The target is the antibiotic biosynthesis monooxygenase from Vibrio.

Target sequence: MSNVYLLAEIEAKPGLSESLYTLLTTLVTESRKEEGCITYELLQDIEKEELFIMREEWKSEQALTEHQQTPHFQYFVTTAQELNLLDKLDVKSFKIVA

Starting binder sequence: GAEERLRELLRRMPNPRLKRALEFYLRFAMLLLRGRGNEEDYELYVYYDEDDDGTVSLYLVIVDRDKGRRIYVVIDENGRFRIRFQ

This is the structural model for those sequences.
Amino acid sequence: MSNVYLLAEIEAKPGLSESLYTLLTTLVTESRKEEGCITYELLQDIEKEELFIMREEWKSEQALTEHQQTPHFQYFVTTAQELNLLDKLDVKSFKIVA
Amino acid sequence: GAEERLRELLRRMPNPRLKRALEFYLRFAMLLLRGRGNEEDYELYVYYDEDDDGTVSLYLVIVDRDKGRRIYVVIDENGRFRIRFQ
Repeated sequence: MSNVYLLAEIEAKPGLSESLYTLLTTLVTESRKEEGCITYELLQDIEKEELFIMREEWKSEQALTEHQQTPHFQYFVTTAQELNLLDKLDVKSFKIVA
Repeated sequence: GAEERLRELLRRMPNPRLKRALEFYLRFAMLLLRGRGNEEDYELYVYYDEDDDGTVSLYLVIVDRDKGRRIYVVIDENGRFRIRFQ
């Protein structure tokens, strides 16, 4: 098993950055409680308030799979869709090389 | 429904790198297919595309006619997962 590193770029639709921020901070708080979560850190672009980066590290692929099944992950996805908050979401996996 | 089609797509995926990527993000994709707590009749369009460098991508276009919205989900051989909401 190896750690999983993710960067998720999450962009709010115009005018919805504060709503997205509120929802994302709840997601951060709950995700950090998961046993398989090593890092869950929310960044916001200093120039473009709609643009956020979630920096994530998980103990394994299984831990990430379990994260995607949690009530707080499901709440984030369903609420963001219901309120039409997101313009885009891009996720890429990485490994630490140095 | 659309969820069943997505599971069948995974089961029958011939490209092993795309299969691994789709499997990795399957539950996220399933959540994107769900409506407000109940299964809804979403239209799902599936196609593949190859870019100039030969990277193959799987495109899932999820059309919610009730809300007049479209979700474009793109998963590529390199494990990138991208979503555009319209």

Every structure and every change in binding described here is a computed prediction, not a measurement.

## Round 1

What happens when the binder's Arg27 goes to Tyr and Ile83 to Arg? The result is expected to be a much weaker binder. In the starting design, helical Arg27 rests against the target's Thr65 and Gln69, while Ile83, on the binder's fourth strand, packs against the target's Leu89 and shares a backbone hydrogen bond with it. The variant has no reliable pose, though a charge beside that leucine is a plausible problem.

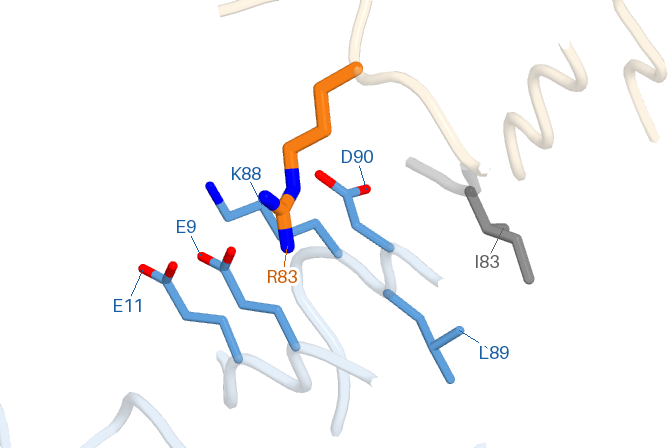
Ile83 to Arg, laid onto the earlier pose near Lys88, Leu89 and Asp90, with the old side chain gray, the new one orange and target residues blue. Dashes in these pictures mark polar contacts in a single prediction; the text goes by what most predictions agree on, which may be fewer bonds.

## Round 2

How does Leu31 to Met fare with Arg84 to Glu? A much weaker binder is expected. Met31 keeps leucine's contacts with the target's Phe73, Gln74 and Val77. Glu84, however, gives up a salt bridge to the target's Asp90 and packing against its Lys88, so the charge reversal is the likelier cause.

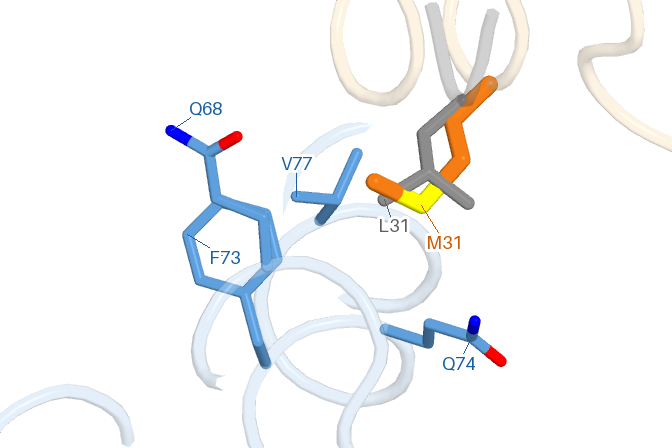
Leu31 to Met, with the target's Phe73, Gln74 and Val77.

## Round 3

What about Arg69 to Tyr and Arg82 to Tyr? This is expected to be a far weaker binder. Arg69, on the third strand, hydrogen-bonded to the backbone of the target's Gln81, and Arg82 lay against the target's Asp90. Losing positive charge beside that acid may hurt, but no dependable pose emerges to show it.

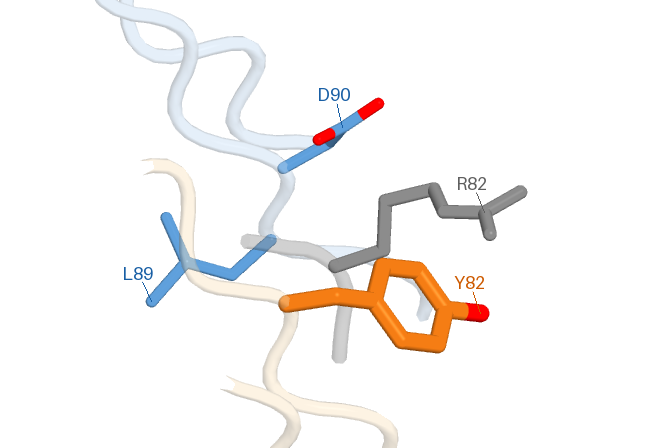
Arg82 to Tyr, with the target's Leu89 and Asp90.

## Round 4

What does Leu32 to Met do on the binder's second helix? It is expected to make a weaker binder. Leu32 made a backbone hydrogen bond to the target's Gln81, whereas Met32 only grazes that residue and the target's Val77. The binder's Arg36 and Arg69 also lose packing, suggesting a small shift in fit.

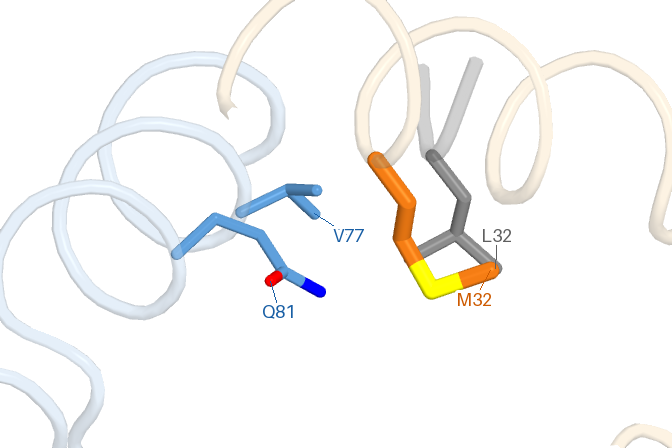
Leu32 to Met, with the target's Val77 and Gln81.

## Round 5

And Leu32 to Ala with Asn78 to His? The pair is expected to give a weaker binder. Ala32 touches the target's Gln81 without the hydrogen bond, and loop residue 78 loses its faint contact with the target's Lys92. Farther off, the binder's Phe24 leaves the target's Glu61 and Leu64.

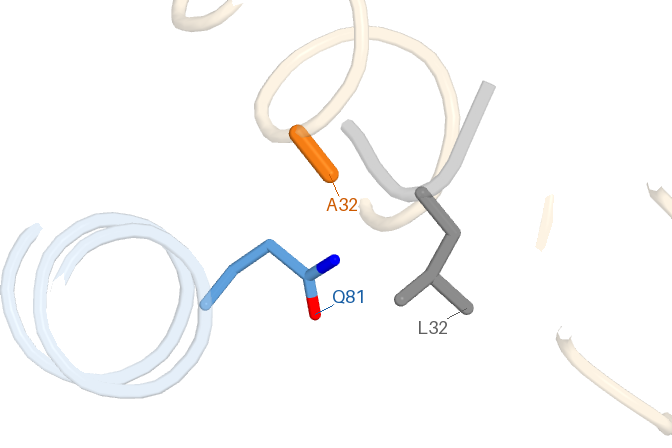
Leu32 to Ala beside the target's Gln81, with the old binder laid onto the new pose.

## Round 6

What follows from Arg36 to Met and Ile83 to Val? The design is expected to be a stronger binder, and it becomes the baseline. Met36 trades a salt bridge with the target's Glu82 for packing on its Gln81. Val83, a branched residue well suited to strands, keeps both the backbone bond and the packing with the target's Leu89. Either mutation could be responsible.

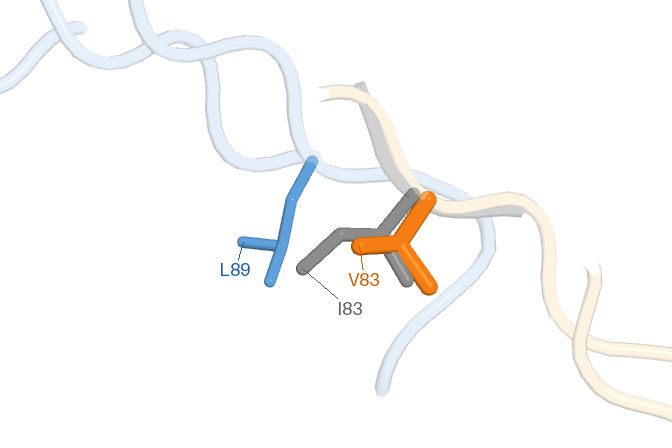
Ile83 to Val, with the target's Leu89.

## Round 7

How do Arg27 to Glu and Val83 to Tyr compare with this baseline? They are expected to yield a much weaker binder. Glu27 still meets the target's Gln69, and Tyr83 reaches the target's Leu86 as well as Leu89. Yet the binder's Arg69 loses its hydrogen bonds to the target's Gln81, perhaps because the ring crowds that corner.

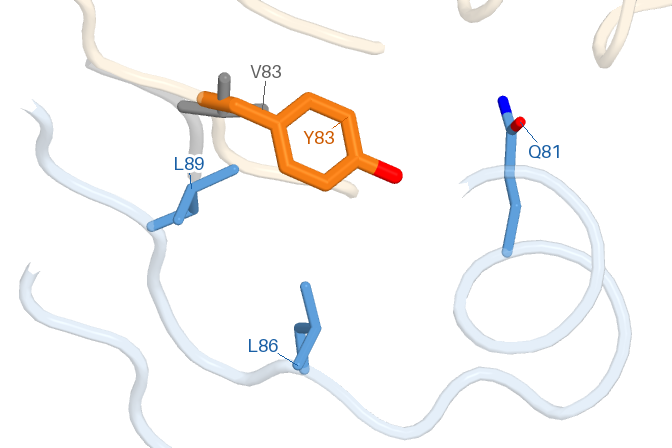
Val83 to Tyr, with the target's Gln81, Leu86 and Leu89.

## Round 8

What does Arg27 to Pro do within the helix? A stronger binder is expected, and Pro27 joins the baseline. Arginine packed against the target's Gln69, while proline only brushes its Gln68 and Gln69, and the binder's Arg69 loses hydrogen bonds. The contacts do not explain the gain; a compact side chain may simply fit better.

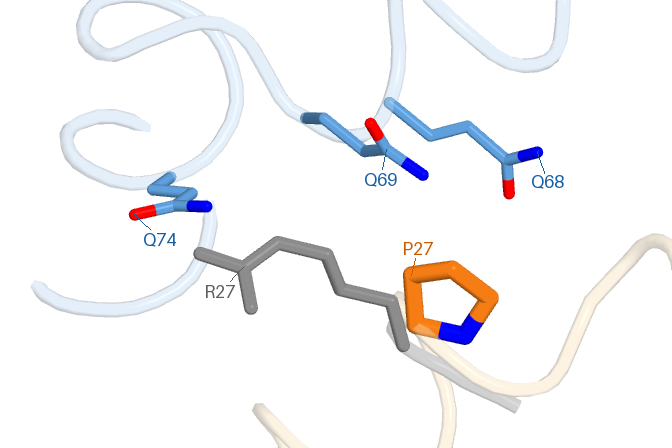
Arg27 to Pro, with the target's Gln68, Gln69 and Gln74.

## Round 9

What comes of Leu31 to Phe? It is expected to be a far weaker binder. Leucine nestled among the target's Phe73, Gln74 and Val77, but phenylalanine retains only Gln74. The rigid ring seems unable to settle into this hydrophobic patch.

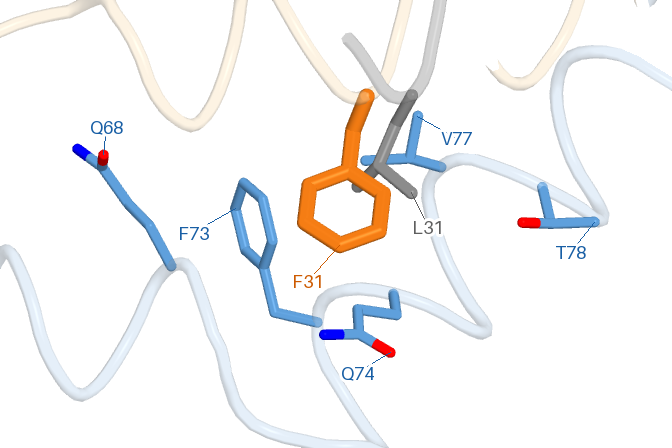
Leu31 to Phe, with the target's Phe73, Gln74 and Val77.

## Round 10

How does Tyr25 to Trp fare with Phe81 to Ala? The variant is expected to bind about as well as the baseline, which stays. Ala81 keeps the backbone bond to the target's Val91 but loses the packing. Trp25 now presses on that valine, which Tyr25 only skimmed, so one ring may compensate for the other.

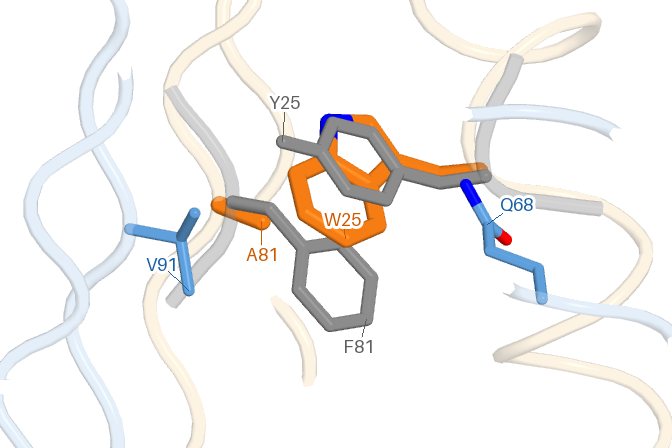
Phe81 to Ala and Tyr25 to Trp, with the target's Gln68 and Val91.

## Round 11

What about Leu32 to Val and Gly35 to Ser? Together they are expected to make a weaker binder. Ser35 sits more snugly against the target's Gln81 than glycine did, but Val32 loses steady contact with the target. Given the earlier rounds, position 32 is the likelier source.

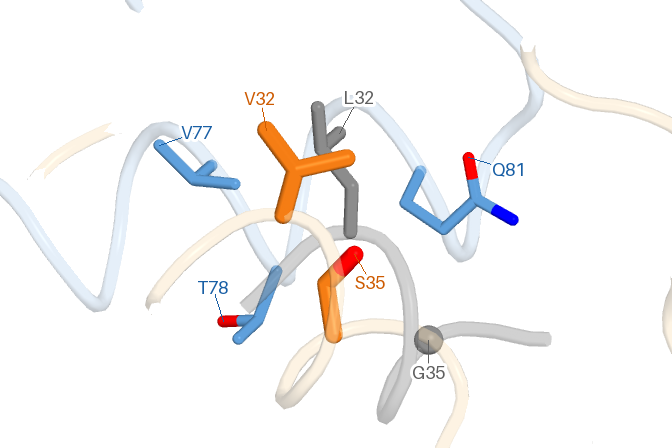
Gly35 to Ser and Leu32 to Val, with the target's Val77, Thr78 and Gln81.

## Round 12

What happens with Arg20 to Leu and Phe81 to Tyr? The expectation is a much weaker binder. Leu20 cannot make arginine's salt bridge to the target's Glu61. Tyr81 keeps the bond and packing with the target's Val91, though its hydroxyl may be awkward to bury. The two effects cannot be separated here.

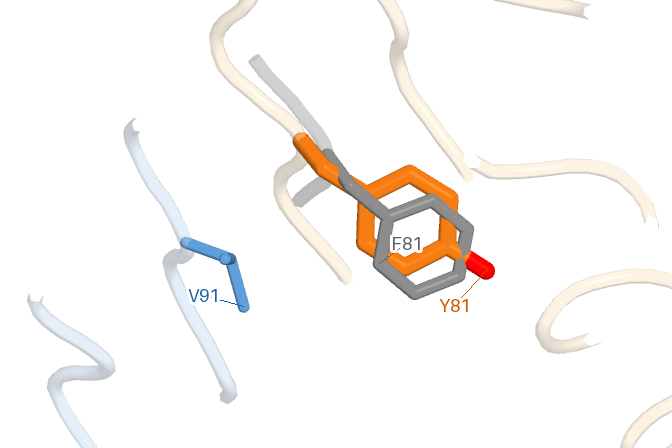
Phe81 to Tyr, with the target's Val91.

## Round 13

How does Leu32 to Thr fare alone? It is expected to be a weaker binder. The backbone hydrogen bond to the target's Gln81 survives, so that bond alone cannot account for leucine's advantage. The binder's Phe85 slips off the target's Leu89, hinting that leucine helps hold the binder's helix and strand in place.

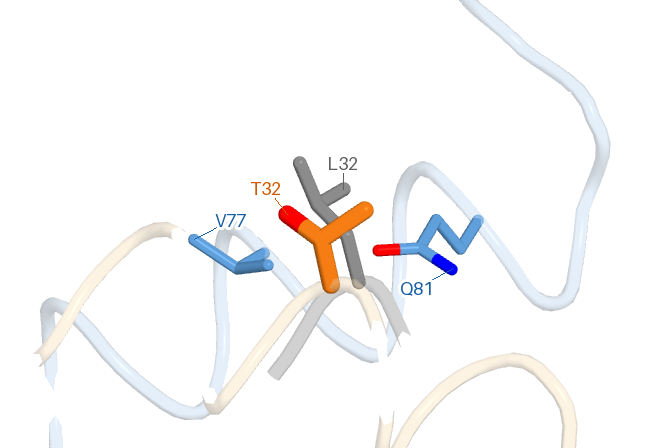
Leu32 to Thr, with the target's Val77 and Gln81.

## Round 14

And Phe81 to Met with Arg82 to His? A weaker binder is expected. Met81 preserves the contacts with the target's Val91, and His82 adds a hydrogen bond to the target's Asp90. That acid swaps salt-bridge partners, from the binder's Arg80 to Arg84, and Phe85 again leaves the target's Leu89. The contacts offer no clear cause.

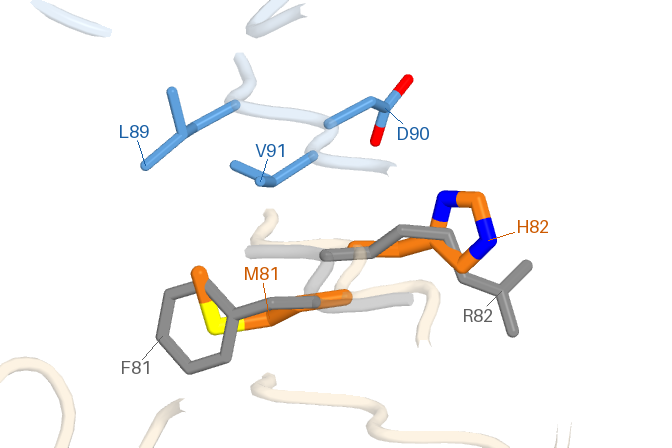
Phe81 to Met and Arg82 to His, with the target's Leu89, Asp90 and Val91.

## Round 15

What do Leu31 to Gln and Leu32 to His bring? The design is expected to be a far weaker binder. Gln31 hydrogen-bonds to the backbone of the target's Gln68, and His32 adds a bond to the target's Gln81. But both Gln31 and the binder's Phe28 lose the target's Val77, so the new polar bonds probably fail to repay the lost hydrophobic packing.

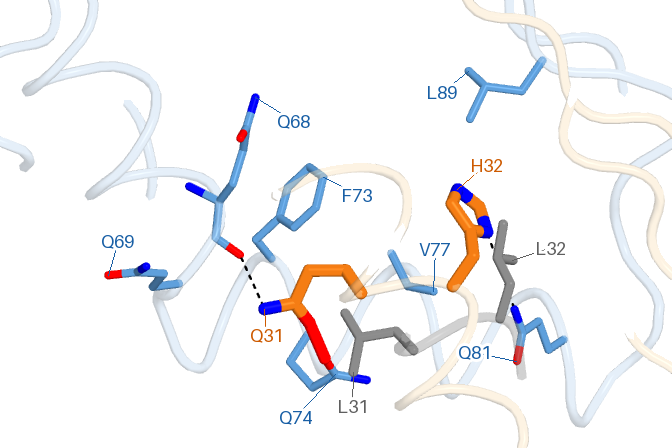
Leu31 to Gln and Leu32 to His, with the target's Gln68, Phe73, Val77 and Gln81.

## Round 16

What follows from Gly35 to Val and Gly79 to Lys? This is expected to be a stronger binder, and both mutations enter the baseline. Each glycine had hardly any contact. Val35 now packs against the target's Val77, Thr78 and Gln81, while Lys79 makes a salt bridge to its Glu61 and a backbone hydrogen bond to its Ser93. The binder's Phe24 also reaches the target's Val4 and Leu6, although Leu32 loses its hydrogen bond. Both mutations plausibly contribute.

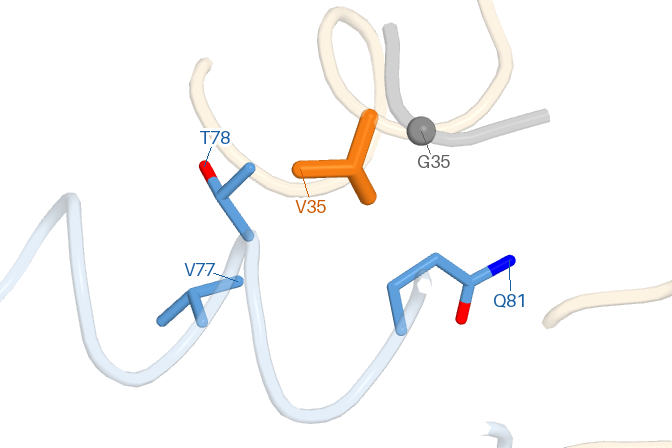
Gly35 to Val, with the target's Val77, Thr78 and Gln81.

## Round 17

What about Arg20 to Met and Ile71 to Val? Binding is expected to be about the same, and the baseline stands. Met20 drops the salt bridge to the target's Glu61, and Val71 loses a glancing contact with its Gln81. The bridge appears dispensable here, perhaps because the binder's Lys79 also pairs with that glutamate.

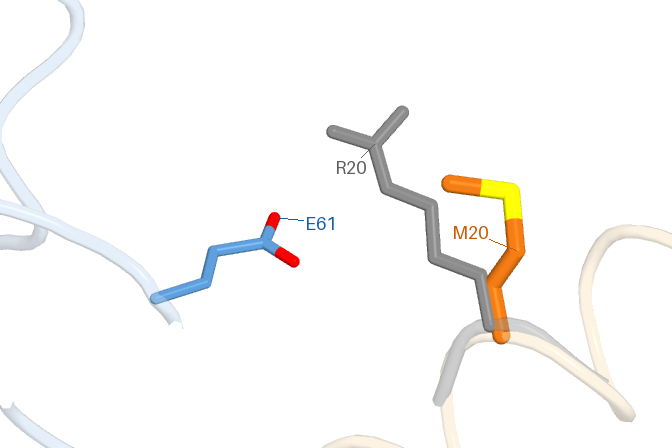
Arg20 to Met, with the target's Glu61.

## Round 18

How do Phe28 to Val and Phe85 to Leu fare? They are expected to give a much weaker binder. Val28 still meets the target's Gln68 and Phe73 but falls short of its Val77 and Leu89. Leu85 loses packing on the target's Leu86 and Leu89, along with backbone bonds to its Lys13 and Asp87. The smaller side chains probably leave the hydrophobic surface underfilled.

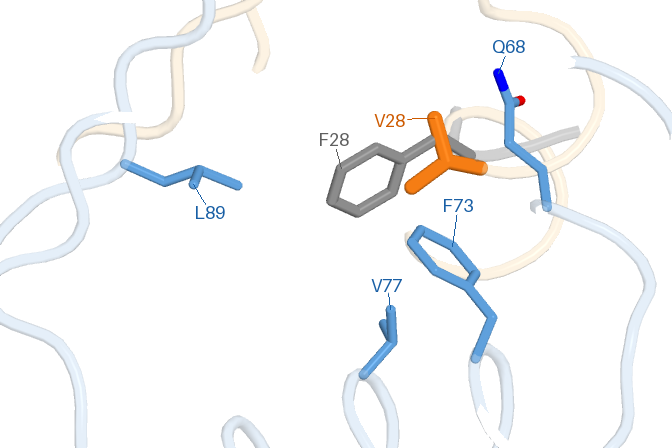
Phe28 to Val, with the target's Gln68, Phe73, Val77 and Leu89.

## Round 19

What happens with Leu31 to Phe and Arg82 to Asp? A far weaker binder is expected. No trustworthy pose shows what replaces their contacts. Phe31 already fared badly alone, and Asp82 would put a negative charge beside the target's Asp90.

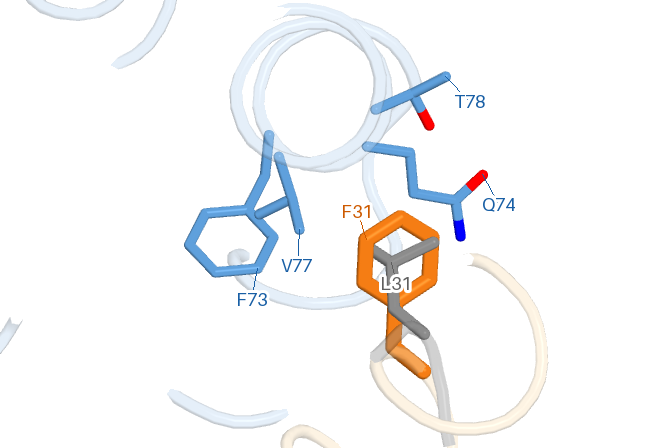
Leu31 to Phe, with the target's Phe73, Gln74, Val77 and Thr78.

## What the predictions favor

The best design comes from round 16 and carries Pro27, Val35, Met36, Lys79 and Val83. It is expected to be a much stronger binder than the start.

Final binder sequence: GAEERLRELLRRMPNPRLKRALEFYLPFAMLLLRVMGNEEDYELYVYYDEDDDGTVSLYLVIVDRDKGRRIYVVIDENKRFRVRFQ

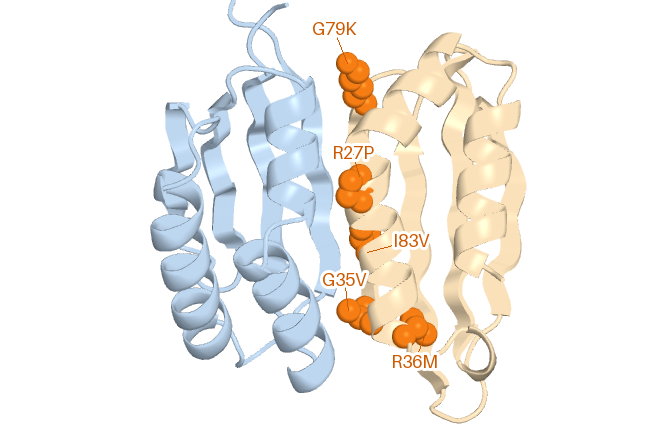
The final complex, with the target pale blue, the binder pale orange and side chains that differ from the start as orange spheres.

The predictions favor a helix that covers the target's Phe73, Val77 and Leu89 with hydrophobic side chains: an aromatic ring at binder position 28, leucine at 31 and valine at 35. Leucine is preferred at 32 and compact proline at 27, while the binder's Phe24 covers the target's Val4, Leu6 and Leu64.

Alongside, binder positions 81, 83 and 85 pair through the backbone with the target's Val91, Leu89 and Asp87. The favored side chains are a small branched one at 83, phenylalanine at 85, and a ring at 81 or possibly 25 to cover the target's Val91. Positive residues suit the nearby acids, with the binder's Lys79 facing the target's Glu61 and its strand arginines facing Asp90.

The predictions argue against phenylalanine at binder position 31 and against replacing Leu32. On the less certain evidence of paired mutations, they also disfavor acids at 82 or 84, bulky or charged residues at 83, smaller side chains at 28 and 85, and trading hydrophobic packing for extra hydrogen bonds.